Side-chain swaps in a minibinder against Brevibacillus FliT

The binder covers a largely helical surface of the flagellar protein FliT from Brevibacillus, where a stretch of aliphatic and aromatic side chains is bordered by glutamates, lysines and arginines. The binder is a 91-residue minibinder that meets this surface mainly through its helix and its first strand. Every structure and every binding outcome described here comes from computational prediction, and none has been measured.

Target sequence: MAEKNQMENLENLENLENLFRQLLSISLEWEQAVLQDDADPDLWINILEKREQVIEQISGEMKAGTAVQEEWTKQYLEPVFELNRRLLPIMEEKKENLSDKMNQVQRSKTVNNQYLGYRAAAYGAFFDTKK

Starting binder sequence: MSELTITLEAEVLVDPDDPDPLGLILLRMAQRLVRFVADVLRWALERNGLDDWEVVVEREVEDYEEPDPADPGGLRRVRRYRWTIRVRPRQ

In silico complex, binder last:
Amino acid sequence: MAEKNQMENLENLENLENLFRQLLSISLEWEQAVLQDDADPDLWINILEKREQVIEQISGEMKAGTAVQEEWTKQYLEPVFELNRRLLPIMEEKKENLSDKMNQVQRSKTVNNQYLGYRAAAYGAFFDTKK
Amino acid sequence: MSELTITLEAEVLVDPDDPDPLGLILLRMAQRLVRFVADVLRWALERNGLDDWEVVVEREVEDYEEPDPADPGGLRRVRRYRWTIRVRPRQ
């Protein structure tokens, strides 16, 4: 019983570190998509959805009690955050050039369901900031 | 552990009749990343017995108008979100 629990804890730690590796790998994939000359908003959305899923899995493992190792914050989390700090201004510049194209993508995909959900969330955030 | 201050910004165009769907996705992604990073840092403080340290997330929101690149005589309204994560001794 104690040996089996040790094996499960080691497997949980390995699985959680693999999720942090995936988070960094997906963030590097996002960097490549943001930097390519021919911006592709469908690609951006797909990569961000994958990243959301990995973040949810990491958060679930943490809530279930799997211990994040301190070295992972420097090895994985800091690089992910620094990529986002650097890439968000670049993406905002490219977003200005994509607004007309994005309207077309929105109508031709199931983005309408996601769009309605995001619109409601944005209005909620907007009302909070007026206080 | 040394004091840590990190900042993330995101912008979205604000138009009730024509929302900015890519900007809203970016905003959600930025909010999720900030919350996630803060949660991991809080967990790390807890696990290392650093009860005299805290993680604080501050959010600032600013609305402003800027020239519209697609309409030279027009303005567009932009909302900028700025999150600051601070790891510091408890006050």

Each variant makes one swap in the binder and is compared with the parent sequence, meaning the best design up to that point.

The L8F change is predicted to hurt binding. In the parent sequence, binder L8 lies on the first strand and rests against target F81, R85 and L88. With phenylalanine there, the binder cannot be placed reliably, so no new contacts can be read. The swap keeps the position nonpolar, which suggests that the trouble is the size or shape of the ring. Leucine is retained.

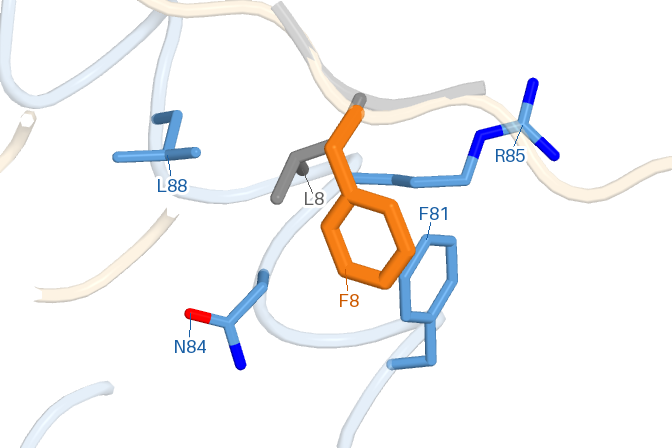
L8F laid onto the parent's pose near target F81, N84, R85 and L88, with the old side chain in gray, the new one in orange and target residues in blue. Each close-up shows one of several predicted models, with close polar atoms joined by dashes; the text goes by what most predictions agree on, which may be fewer bonds.

The next variant carries R59D and is expected to bind about as tightly as the parent sequence. Binder position 59 is on the second strand, where neither arginine nor aspartate keeps a consistent contact with the target. The pose shifts, but the charge reversal appears to matter little at a position with no partner. The swap is not carried forward.

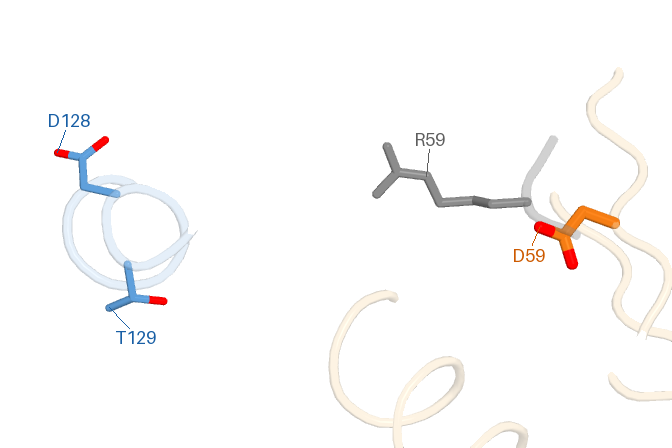
The binder swap R59D, shown with target D128 and T129.

According to the structural model, L26D greatly decreases binding to the target. Binder L26 projects from the helix onto target M91, whereas the aspartate variant has no dependable pose. Aspartate is shorter than leucine and charged, so it probably both gives up nonpolar contact and resists being withdrawn from water. The parent sequence keeps L26.

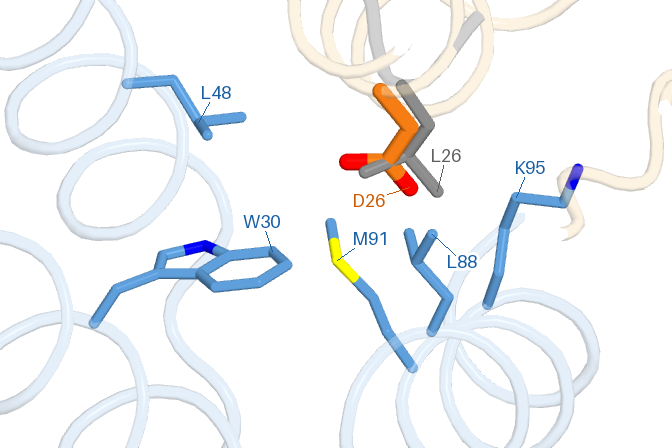
L26D laid onto the parent's pose, among target W30, L48, L88, M91 and K95.

The V40K change is predicted to hurt binding severely. Binder V40, farther along the helix, sits against target M62 and L77, and no trustworthy arrangement of the complex emerges once it becomes lysine. A compact hydrophobic side chain suits these two nonpolar partners, while a long one with a charged tip is likely hard to accommodate between them. Valine stays.

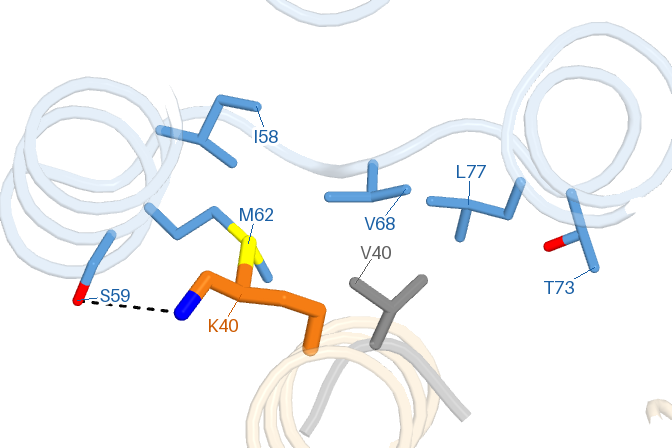
The binder swap V40K, shown with target I58, S59, M62, V68, T73 and L77.

With E11R, the result is a tighter predicted binder than the parent sequence. Binder E11, on the first strand, makes backbone hydrogen bonds to target E92 and K95, but it also lies against E92, bringing two negative charges together. In a shifted pose, arginine keeps the backbone bond and the packing with E92, though not the bond to K95. Replacing a repelled side chain with one of complementary charge plausibly accounts for the gain. E11R becomes part of the parent sequence.

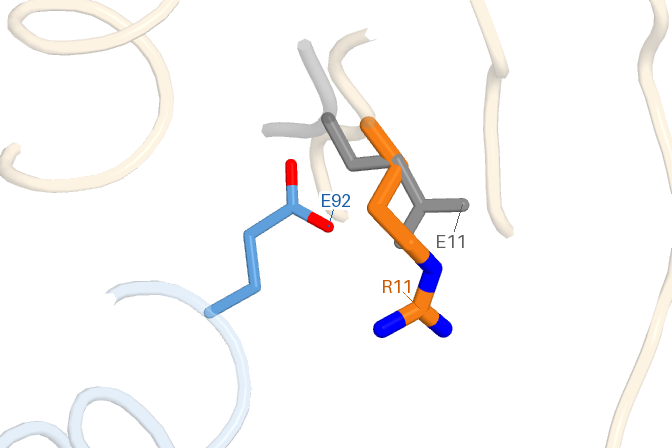
The binder swap E11R beside target E92.

According to the structural model, R11W decreases binding to the target. Where the binder's arginine has packing and a backbone hydrogen bond with target E92, tryptophan hydrogen bonds to E92 and spreads across target E92, K95 and E96. The pose moves, and binder W43 loses its contacts with target A67 and V68. The broader local contact may not repay the loss of a positive charge near the glutamates and of packing elsewhere. R11 is kept.

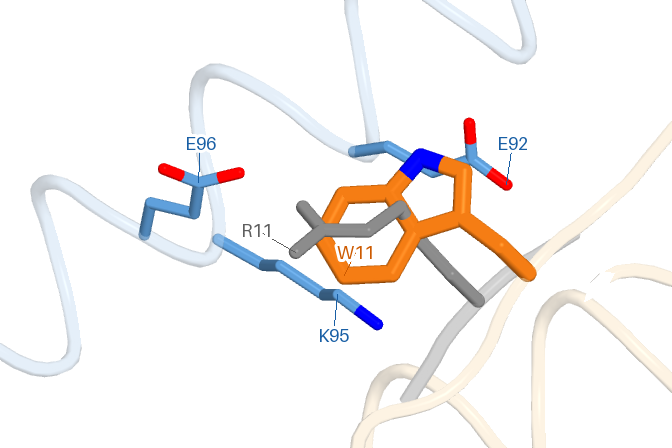
The binder swap R11W, shown with target E92, K95 and E96.

The L27Q change is computed to be neutral for binding. Although it adjoins L26 on the binder's helix, position 27 has no persistent target contact as either leucine or glutamine. The pose shifts, but making this side chain polar seems to remove nothing that the interface uses. The parent sequence is unchanged.

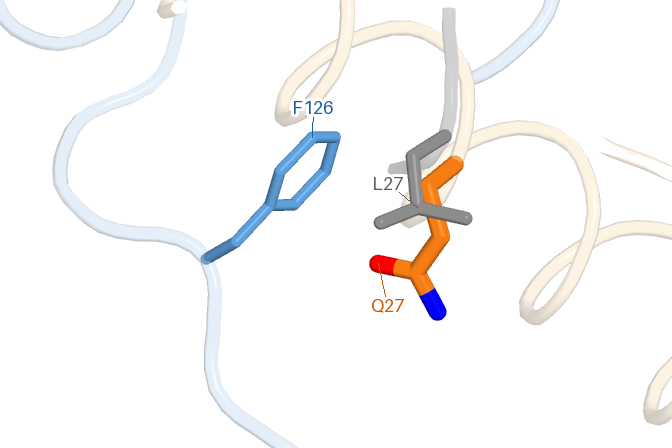
The binder swap L27Q, shown with target F126.

The variant carrying R11Y is predicted to be a far looser binder than the parent sequence. Binder R11 leans on target E92 and bonds to it through the backbone, but the tyrosine variant cannot be positioned with any certainty. Both aromatic replacements fall short of arginine, consistent with a preference for a flexible, positive side chain beside this acidic patch. The contacts do not explain why tyrosine fares worse than tryptophan. Arginine again stays.

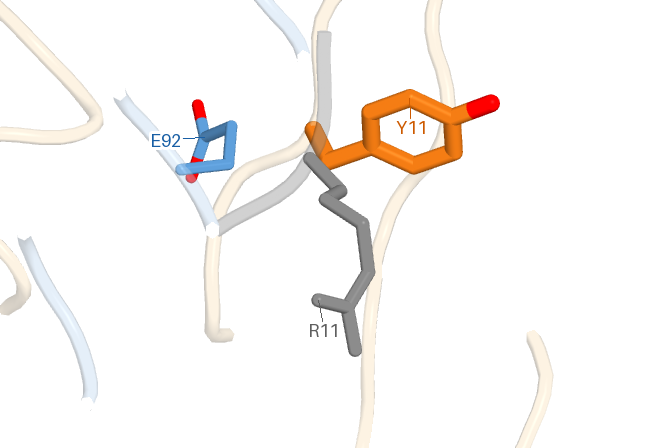
The binder swap R11Y beside target E92.

According to the structural model, L27F leaves binding essentially unaffected. Phenylalanine at this helix position of the binder, like leucine, finds no lasting partner on the target. Since a polar amide and an aromatic ring give the same outcome, position 27 probably contributes little to recognition. The swap is not adopted.

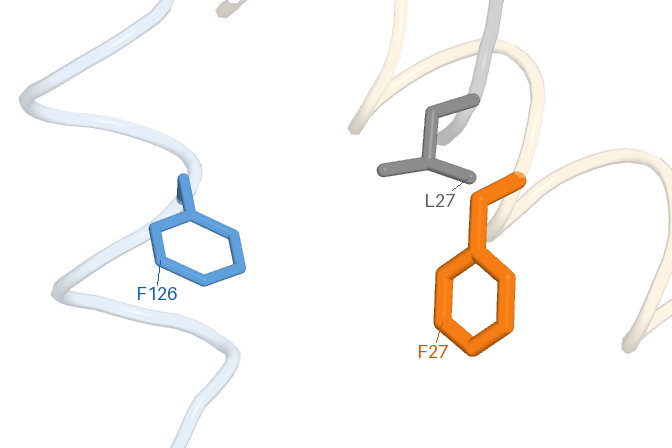
The binder swap L27F, shown with target F126.

The L26A change is predicted to hurt binding greatly. The binder's leucine packs against target M91, whereas alanine only grazes target L88 and M91. In the shifted pose, binder R11 gains a salt bridge with target E92 and binder M29 a backbone hydrogen bond to target R51, without making up the loss. Because alanine adds no charge, the result suggests that the nonpolar bulk of leucine matters in its own right. L26 is retained.

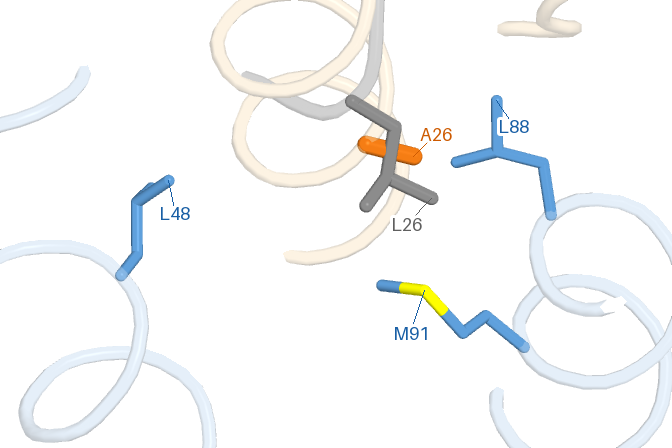
The binder swap L26A, shown with target L48, L88 and M91.

With A30I, the binder is expected to hold the target far more loosely than the parent sequence does. Binder A30, on the helix, makes only glancing contact with target L88, and the isoleucine variant yields no reliable pose. A light contact need not mean spare room. The helix may pass so close to the target here that a larger, branched side chain prevents it from seating. Alanine is kept.

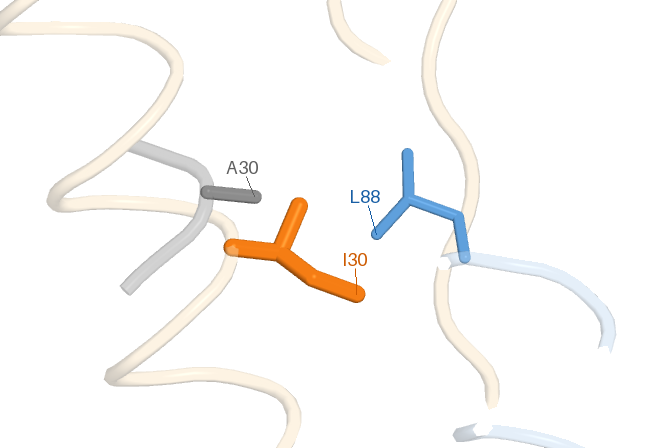
The binder swap A30I beside target L88.

According to the structural model, R32N decreases binding to the target. Binder R32 reaches from the helix to lie against target E52 and form a salt bridge with it, while the shorter, neutral asparagine touches target I55 instead. As the pose shifts, binder R11 and R28 gain salt bridges with target E92 and E52, respectively, and binder L8 loses contact with target F81. The new charge pairs apparently do not compensate for the original bridge and the lost strand packing. R32 stays.

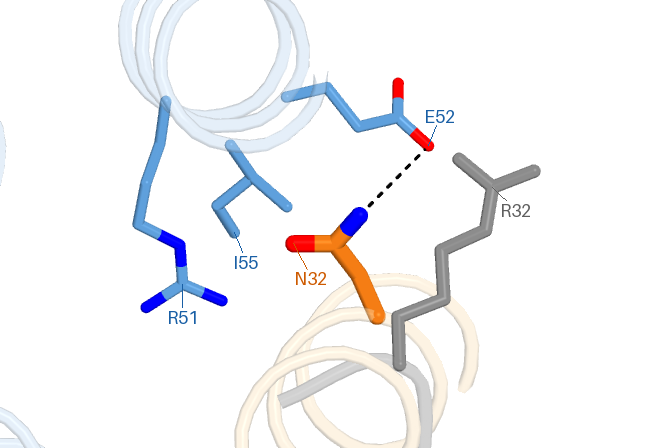
The binder swap R32N, shown with target R51, E52 and I55.

The L26K change is predicted to hurt binding. Leucine at this binder position contacts target M91, and lysine, in an altered pose, lies against both L88 and M91. Binder R11 also gains a salt bridge with target E92, and binder L13 a contact with target K95. The penalty is smaller than for aspartate or alanine, perhaps because the methylene chain of lysine replaces part of the nonpolar surface of leucine, although its charge remains a poor match. Leucine is still preferred and is retained.

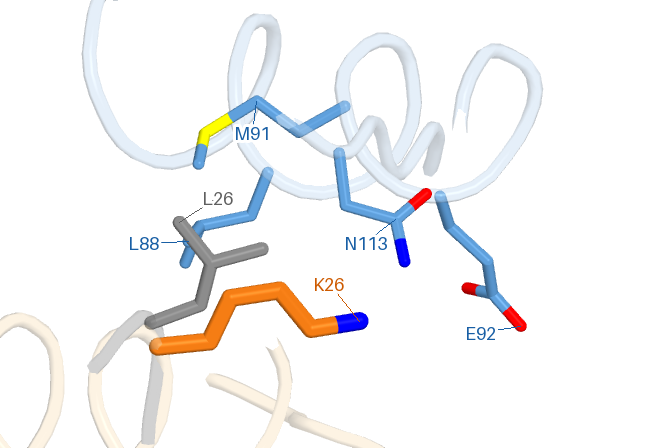
L26K, with the parent binder laid onto the variant's pose, near target L88, M91, E92 and N113.

The variant carrying R47S is a tighter predicted binder than the parent sequence. Binder R47, near the end of the helix, only brushes target A67, and serine brushes both A67 and V68 in the same target loop. The pose shifts, bringing binder V40 against target F20 and binder W43 against target G65. Serine makes little contact itself, so the benefit may come from a smaller side chain letting its neighbours settle more closely. R47S joins E11R in the parent sequence.

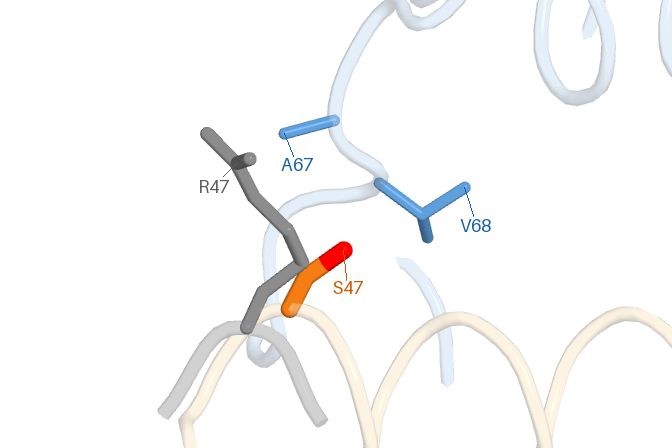
The binder swap R47S, shown with target A67 and V68.

According to the structural model, F36Y greatly decreases binding to the target. Binder F36 sits in the middle of the helix among target L23, I55, I58 and L77. Tyrosine touches the same residues in a shifted pose, so the contacts alone do not explain the loss. All of these partners are aliphatic, and a likely cause is that the added hydroxyl is crowded or buried without a hydrogen-bonding partner. Phenylalanine is kept.

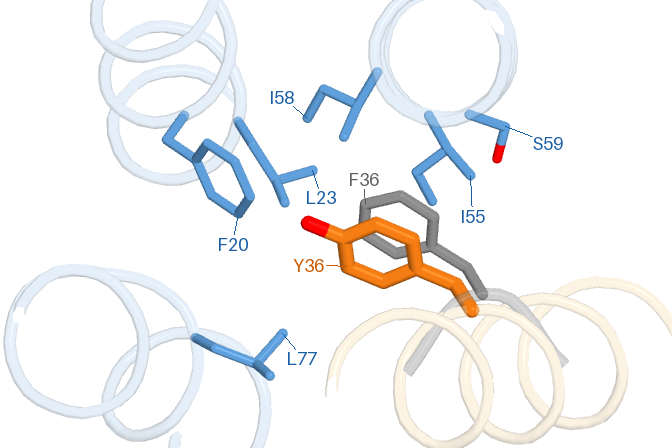
The binder swap F36Y, shown with target F20, L23, I55, I58, S59 and L77.

The L22D change is computed to be neutral for binding. Binder L22, near the start of the helix, contacts target P41, W44 and K95, whereas aspartate touches target I45 and comes close to the like charge of target D42. With the change in pose, binder M29 loses target W30 and L88, and target D100 gains a salt bridge with binder R76 but also an acidic neighbour in binder D68. It is not evident from these contacts why the effects balance. The swap is not carried forward.

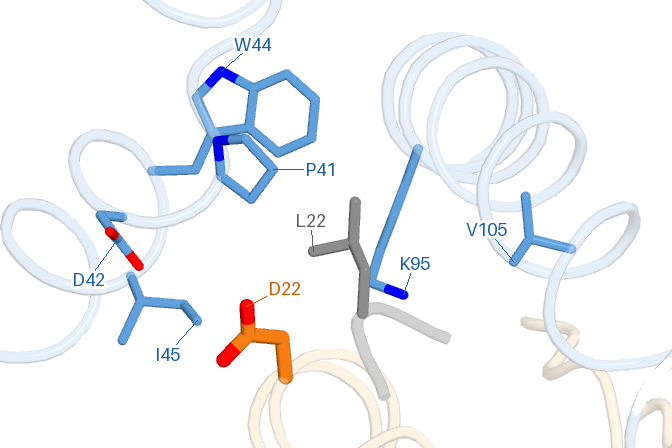
The binder swap L22D, shown with target P41, D42, W44, I45, K95 and V105.

With I6L, the result is a far tighter predicted binder than the parent sequence. Both isomers rest on target F81 from the binder's first strand. The pose shifts, however, and new contacts appear between binder M1 and target E70, binder L4 and target E78, and binder P21 and target L116. Moving the branch point one carbon away from the backbone may let the strand lie better across F81, extending the interface beyond the swapped residue. I6L is added to the parent sequence.

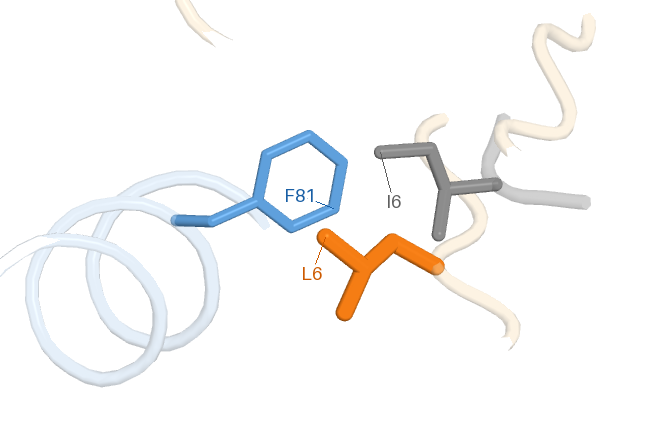
The binder swap I6L beside target F81.

According to the structural model, I25L leaves binding about the same. Binder I25, on the helix, contacts target I45 and R119. Leucine keeps I45 and exchanges R119 for target L48, A120 and Y123, while binder L22 gains target L116 and binder L26 gains target L88 and E92. The added contacts bring no clear predicted advantage, which suggests that either isomer fills this site adequately. Isoleucine stays.

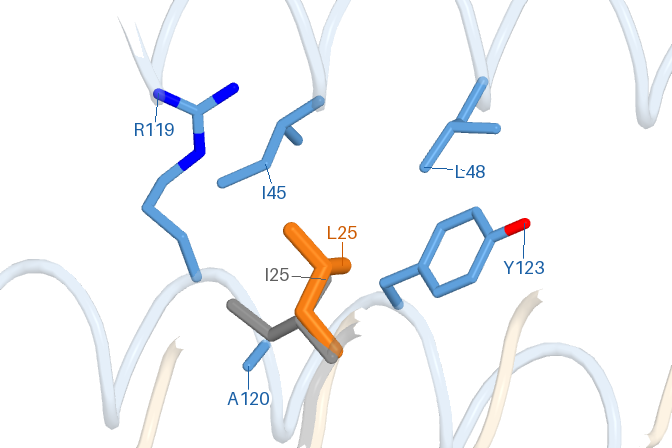
The binder swap I25L, shown with target I45, L48, R119, A120 and Y123.

The L41G change is predicted to hurt binding. Binder L41 lies against target T73 and L77, and glycine has no stable contact in its place. In the shifted pose, binder M29 reaches target R51 and binder R32 forms a salt bridge with target E56, but binder M1, P21 and I25 lose target E70, L116 and R119, respectively. Lost packing is a likely cause, and glycine may also make the binder's helix less stable. L41 is retained.

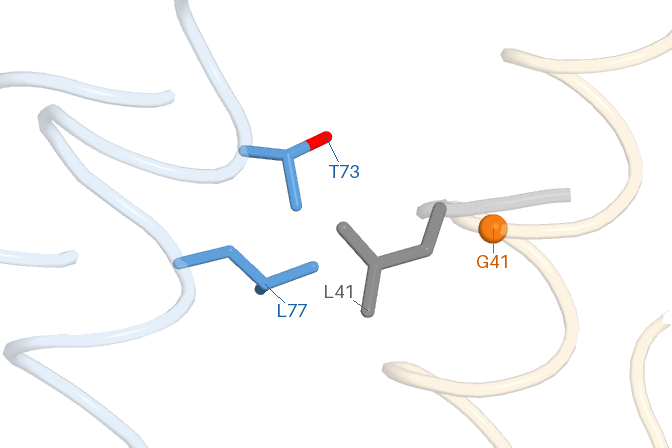
The binder swap L41G, shown with target T73 and L77.

The best design overall is I6L+E11R+R47S. It is predicted to bind far better than the starting design, and its interface is modelled with confidence.

Final binder sequence: MSELTLTLEARVLVDPDDPDPLGLILLRMAQRLVRFVADVLRWALESNGLDDWEVVVEREVEDYEEPDPADPGGLRRVRRYRWTIRVRPRQ

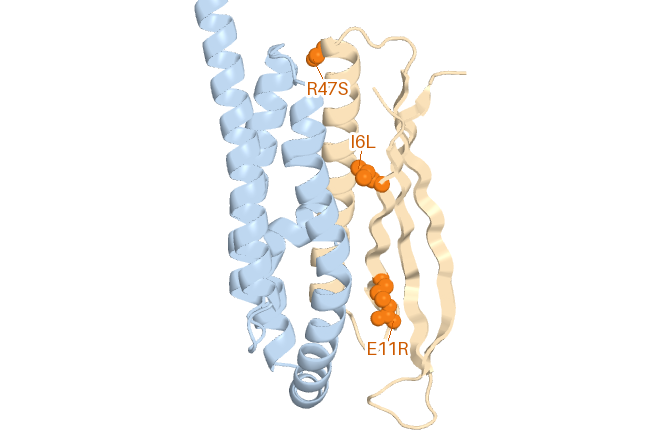
The whole final complex, with the target in pale blue, the binder in pale orange and the side chains of I6L+E11R+R47S as orange spheres.

The predictions favor a binder whose helix presents a closely fitted nonpolar face to FliT. That face has leucine at position 26 against target M91, phenylalanine at 36 among target L23, I55 and I58, valine at 40 against target F20, M62 and L77, and leucine at 41 on target T73 and L77. Binder M29, L33, V37 and W43 complete it in the model, though no variant tests them directly. On the first strand, leucines at 6 and 8 are favored over target F81. Small side chains are preferred at binder position 30, where alanine outperforms isoleucine, and at 47, where serine lies beside target A67.

Around this core, the predictions favor arginines facing the target's glutamates, with binder R11 beside target E92 and bridging to E96 in the final model, and binder R32 paired with target E52. Binder positions 22, 25, 27 and 59 tolerate the swaps tried without clear gain. The changes to avoid, on these predictions, are charge at 26 or 40, a ring hydroxyl at 36, truncation at 26 or 41, added bulk at 8 or 30, an acidic or aromatic residue at 11, and a short neutral replacement for the arginine at 32.